Q: A tyrosine sits in a loop of the target, at the site the binder covers. What protein is this?

A: It is a bacterial proteinase inhibitor I42 chagasin domain-containing protein, possibly just one domain. All structures and outcomes here come from computed comparisons of interfaces, not from measurement.

Q: The target's sequence is MDNATHHFEQSHFGTLHEVGLYDEVSIELLEYATAGFRWEITYESPEAVEVIDSEYVPPESDAAGAAGLRRFRLRLVREGHVRLALQMICPFRKDDPPAASGTIELQVRP

The starting design, a 75-residue minibinder, is SEVEKARRRLEALRQQYEELQRIEESILRHLAEEEDDEELRAKARRELAGLRPNMRETKRQLDEAEEEYERALAQ

How do they meet?

A: The binder's first helix lies against target Tyr32, Phe37 and Ala99, while its second reaches the target loops carrying Ala35, Gly65 and Arg93. Each variant is made from, and compared with, the best design so far, the incumbent.

Q: What does binder Glu57 to Tyr do, in the second helix?

A: It underperforms badly in silico and is dropped. Glu57 has no lasting target contact, and the variant cannot be placed reliably, so the contacts offer no explanation.

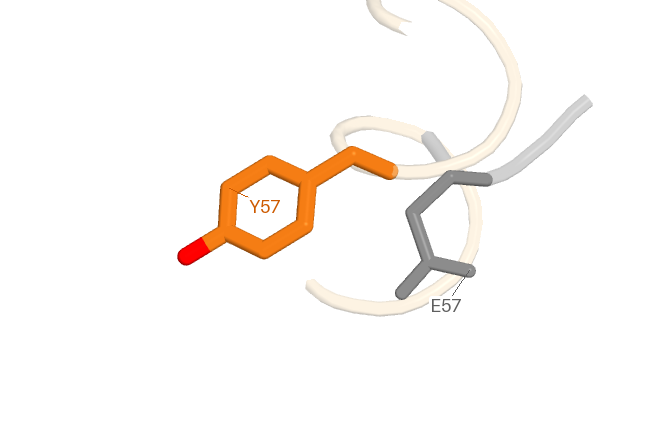
Glu57 to Tyr, with the old side chain gray and the new one orange; target residues, blue in these close-ups, are too distant to appear. These views use one predicted model apiece and draw its polar contacts as dashes; only those that persist from model to model count as bonds in the text.

Q: And Gly50 to Asn, in the same helix?

A: Computed binding goes up, making this the incumbent. Gly50 only grazes the target's Ala64 to Ala66 stretch, whereas Asn50 rests against target Thr34 and hydrogen-bonds to its backbone. Binder Pro53 also meets target Ala64. A short amide probably suits the loop's exposed backbone.

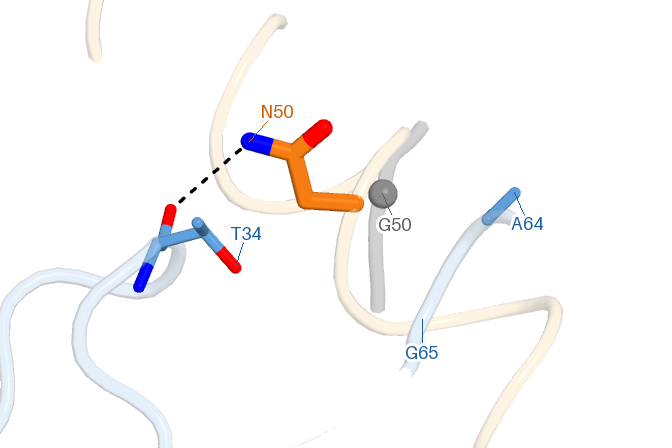
Gly50 to Asn, with target Thr34, Ala64 and Gly65.

Q: What about Asn54 to His, a turn further along?

A: This variant is expected to be a stronger binder and takes over. Like Asn54, the histidine touches target Tyr32 and hydrogen-bonds to the Gly65 backbone, but it also reaches Ala66 and Ala67. The ring seems to add packing without sacrificing the polar bond.

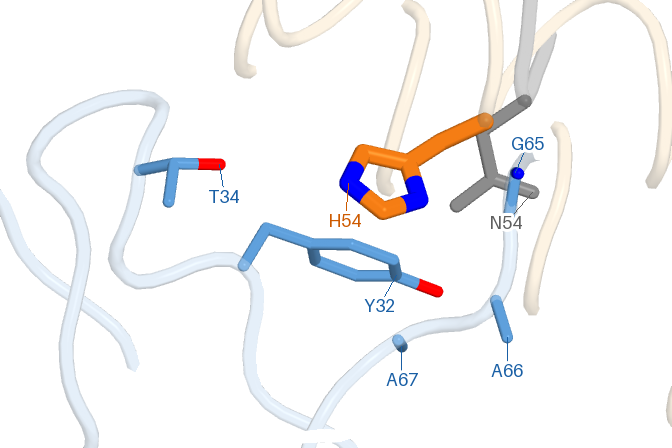
Asn54 to His, with target Tyr32, Thr34 and Gly65 to Ala67.

Q: How do Glu19 to Gln, Leu20 to Pro and Arg22 to Trp fare together, in the first helix?

A: They are computed to be highly unfavorable and are discarded. In the incumbent, Glu19 hydrogen-bonds to target Gln10, Leu20 leans on Tyr32, and Arg22 bonds to the Ala99 backbone. The variant has no dependable modelled arrangement. Helix-breaking proline is a suspect, but no mutation is isolated.

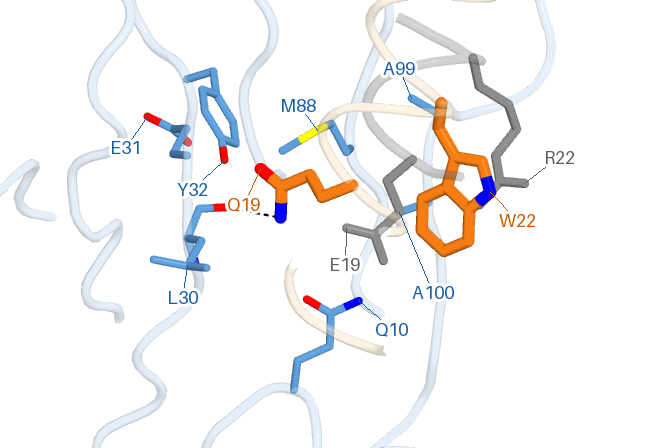
Glu19 to Gln and Arg22 to Trp, with target residues including Gln10, Tyr32 and Ala99.

Q: And Ser26 to Leu, further along that helix?

A: It outperforms the incumbent in silico and replaces it. Ser26 touches target Phe37 and hydrogen-bonds to Asp96; leucine gives up that bond but nestles against Phe37, Asp96 and Pro97. Binder Ile27 also reaches Phe37, and binder Glu34 pairs with target Arg93, although binder Arg29 loses its salt bridge to Asp96. Covering the nonpolar rings probably outweighs the polar losses.

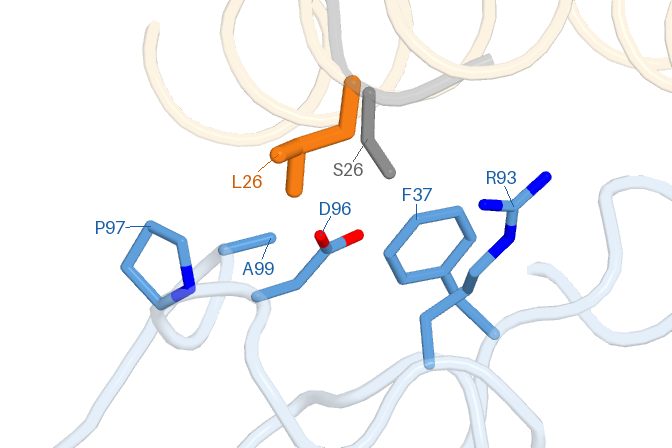
Ser26 to Leu, with target Phe37, Arg93, Asp96, Pro97 and Ala99.

Q: What comes of combining Glu19 to Thr, Glu47 to Trp and Glu57 to Tyr?

A: The combination is computed to be favorable, and all three carry forward. Position 19 exchanges target Gln10 and Ala100 for Met88 and Ala99. Glu47 touches only Ala35, while Trp47 spreads across Ala35, Gly36, Cys90 and Phe92. Tyr57 extends its position's reach from Gly65 to Ala64 and Ala66.

Replacing charges with side chains that cover nonpolar surface plausibly helps, though no single mutation can take the credit. Tyr57 does poorly alone in the starting design, so either its surroundings matter or its partners compensate.

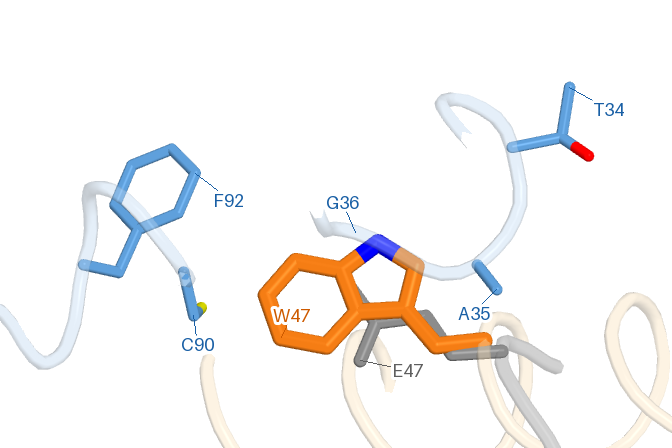
Glu47 to Trp, with target Thr34, Ala35, Gly36, Cys90 and Phe92.

Q: What about Lys43 to Met, in the second helix?

A: Computed binding holds about level, so the incumbent stays. Both side chains lie against target Phe92, suggesting that lysine's hydrocarbon stem already supplies what methionine offers.

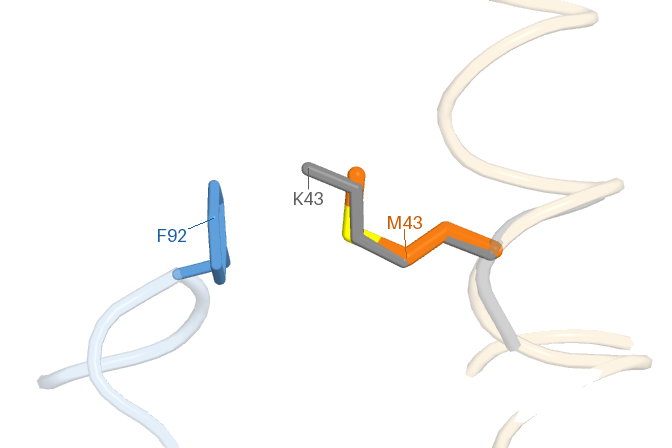
Lys43 to Met, with target Phe92.

Q: And Gln16 to Glu, Leu20 to Arg and His30 to Asn, all in the first helix?

A: This variant is expected to be a much weaker binder and is set aside. The original residues meet target Leu30, Tyr32 and Arg93 respectively, but the new complex is too uncertain to read. Charges beside nonpolar side chains may be costly, though the mutations cannot be separated.

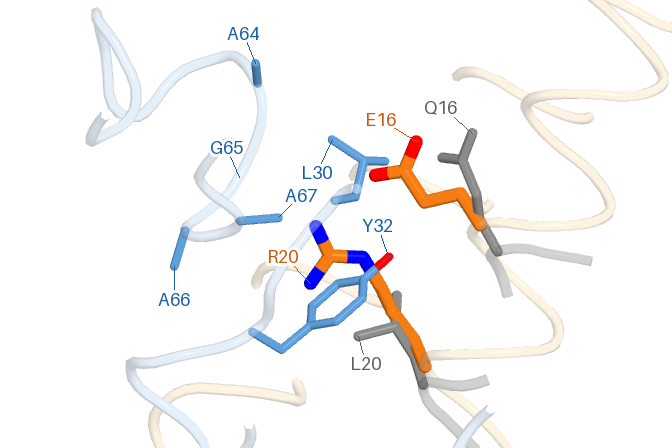
Leu20 to Arg and Gln16 to Glu, with target Leu30, Tyr32 and Ala64 to Ala67.

Q: What does Gln15 to Arg do, earlier in that helix?

A: It performs about equally in silico and is not adopted. Gln15 rests on target Gln10, whereas arginine merely brushes Gln10 and Ser11. This contact apparently contributes little.

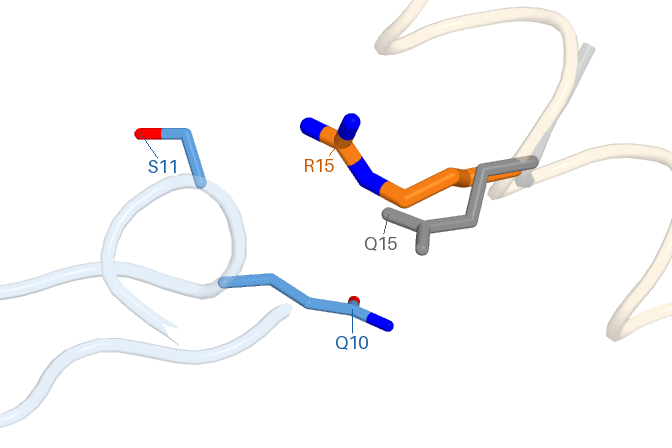
Gln15 to Arg, with target Gln10 and Ser11.

Q: And Leu20 to Ile?

A: The mutation is computed to be neutral, and leucine stays. Either isomer sits against target Tyr32, whose ring seems content with a medium-sized hydrophobic neighbor of either shape.

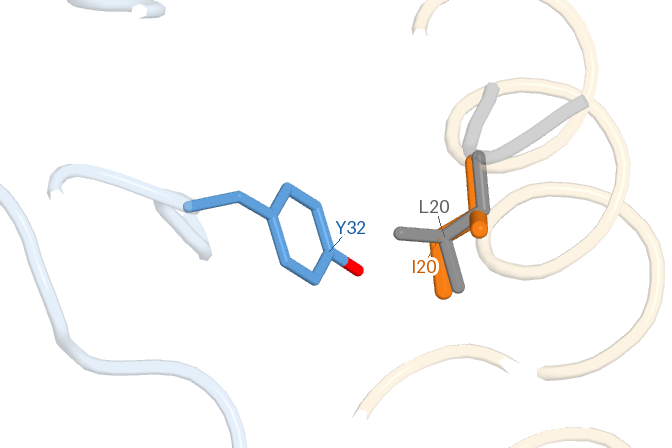
Leu20 to Ile, with target Tyr32.

Q: How about Arg29 to Gln, late in the first helix?

A: Computed binding hardly moves, and the incumbent stands. Arg29 only skims target Pro97 at this stage, and glutamine finds no regular partner, so there appears to be little to lose.

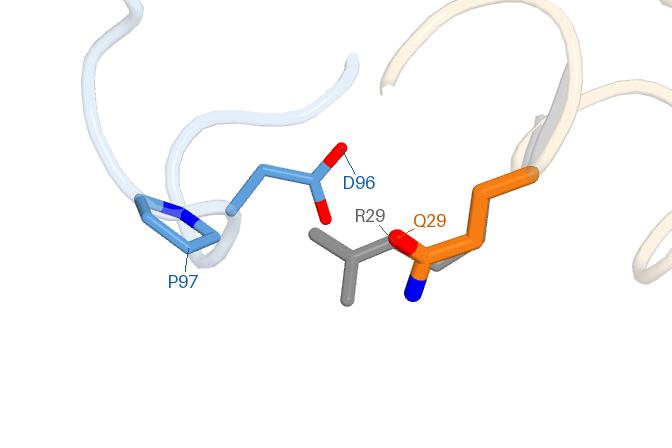
Arg29 to Gln, with target Asp96 and Pro97.

Q: What if Arg29 to Met comes with Lys43 to Pro?

A: The pair underperforms in silico and is dropped. Met29 makes no lasting contact, and Pro43 loses lysine's hold on target Phe92. Since position 29 tolerates glutamine, proline is the likelier cause, through lost packing or helix distortion, but that is an inference.

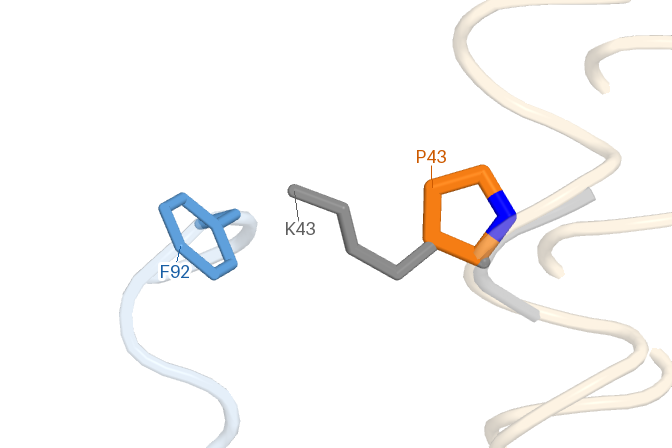
Lys43 to Pro, with target Phe92.

Q: And Glu33 to His, at the end of the first helix?

A: The variant is expected to bind about as well, and is not kept. Glu33's salt bridge to target Arg93 disappears, with histidine making no replacement contact. Binder Arg29 and His30 gain polar links to target Asp96, which may compensate.

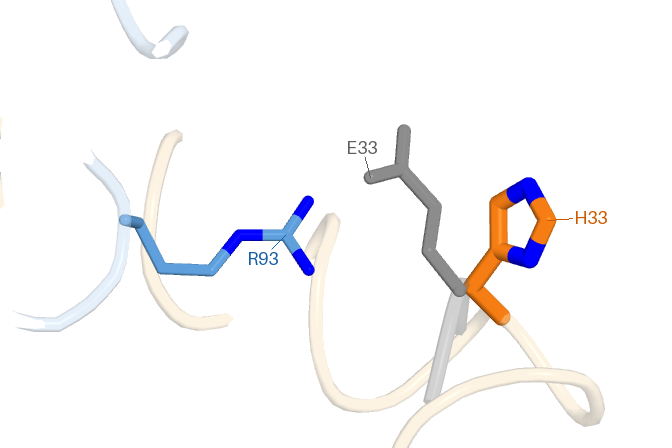
Glu33 to His, with target Arg93.

Q: What about Arg22 to Asn, midway along that helix?

A: Computed binding is essentially unchanged, so arginine remains. Both residues touch target Ala99; asparagine adds a hydrogen bond to its backbone, and binder Thr19 reaches Ala100. The new bond may simply replace one with water.

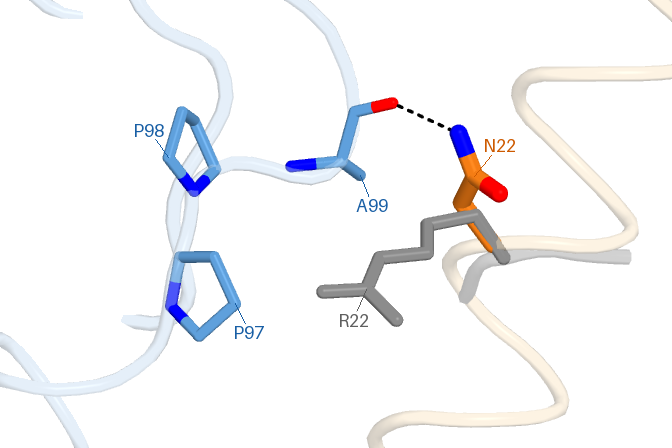
Arg22 to Asn, with target Pro97, Pro98 and Ala99.

Q: How do His30 to Ala and Pro53 to Gly fare, one in each helix?

A: Together they outperform the incumbent in silico, and both are kept. Ala30 still touches target Arg93 but lacks histidine's hydrogen bond, while Gly53, like proline, only grazes target Gly65. Binder His54 gains a hydrogen bond to target Thr34, binder Leu51 leaves Ala35, and binder Arg29 comes near the similarly charged Arg93. Removing proline might let the helix settle, but the contacts do not clearly explain the gain or say which mutation supplies it.

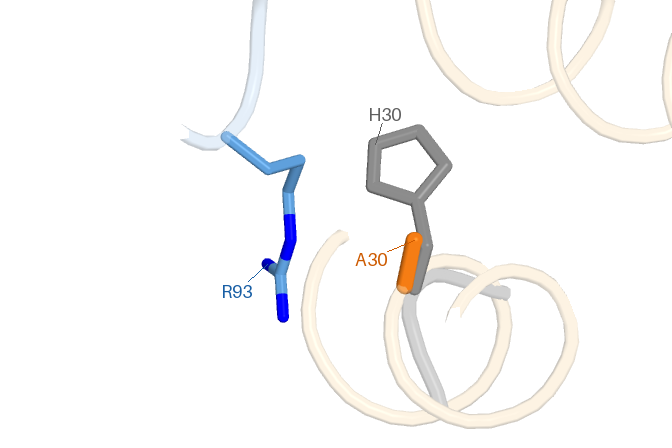
His30 to Ala, with target Arg93.

Q: And Leu20 to Gly, Leu26 to Val and Ala30 to Tyr, in the first helix?

A: Computed binding goes down sharply, and the incumbent stays. Gly20 all but loses target Tyr32. Val26 keeps Phe37 but gives up Asp96, Pro97 and Ala99, and binder Ile23 slips off Tyr32 and Ala99. Tyr30 keeps Arg93 and adds a hydrogen bond to Asp96. Thinner hydrophobic packing probably outweighs that addition, though the blame cannot be divided.

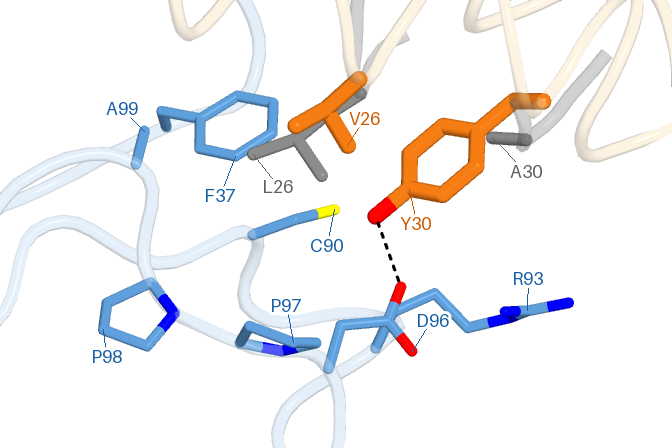
Leu26 to Val and Ala30 to Tyr, with target residues including Phe37, Arg93, Asp96 and Pro97.

Q: What about Leu26 to Tyr?

A: It is computed to be strongly unfavorable, so leucine stays. Tyrosine keeps target Phe37, Pro97 and Ala99, trades Asp96 for Pro98, and hydrogen-bonds to both prolines' backbones. Binder Lys43, however, loses target Phe92. The larger ring may shift the binder, but these contacts do not account for so large a drop.

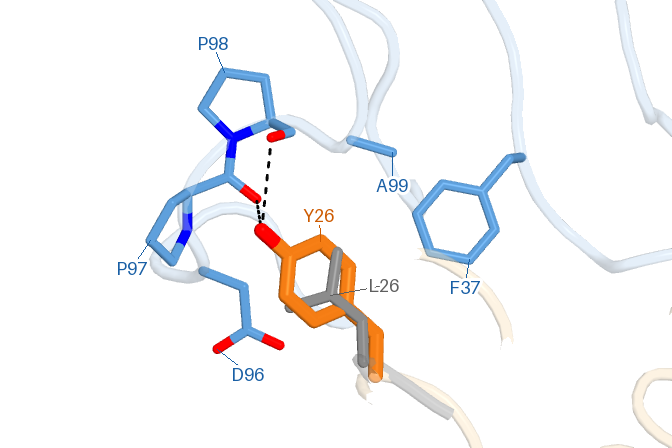
Leu26 to Tyr, with target Phe37 and Asp96 to Ala99.

Q: Which design comes out best overall?

A: The incumbent carrying Thr19, Leu26, Ala30, Trp47, Asn50, Gly53, His54 and Tyr57. It is expected to be a much stronger binder than the starting design, and its interface is modelled with confidence.

Its sequence is SEVEKARRRLEALRQQYETLQRIEELILRALAEEEDDEELRAKARRWLANLRGHMRYTKRQLDEAEEEYERALAQ

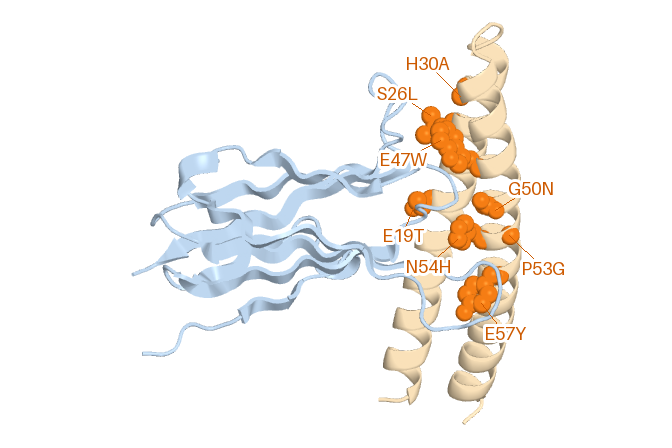
The final complex, with the target pale blue, the binder pale orange and the changed side chains as orange spheres.

Q: What does this target want from a binder?

A: On the binder's first helix, the predictions favor medium-sized hydrophobic side chains: leucine or isoleucine at 20 against target Tyr32, the unchanged Ile23 among Tyr32, Phe37, Met88 and Ala99, and leucine at 26 between Phe37 and Pro97. Small residues at 19 and 30 are supported only in combinations.

On the second helix, they favor Asn50 and His54, polar side chains that bond to the target backbone at Thr34 and Gly65. Aromatic Trp47 and Tyr57 cover the neighboring loops, again supported only in combination, and lysine or methionine at 43 meets target Phe92. Binder positions 15, 22, 29 and 33 each tolerate a polar substitution.

The predictions argue against tyrosine at 26 and, less certainly, against new prolines in the helices, a charge at 20, or shrinking 20 and 26. Extra hydrogen bonds alone do not ensure better computed binding.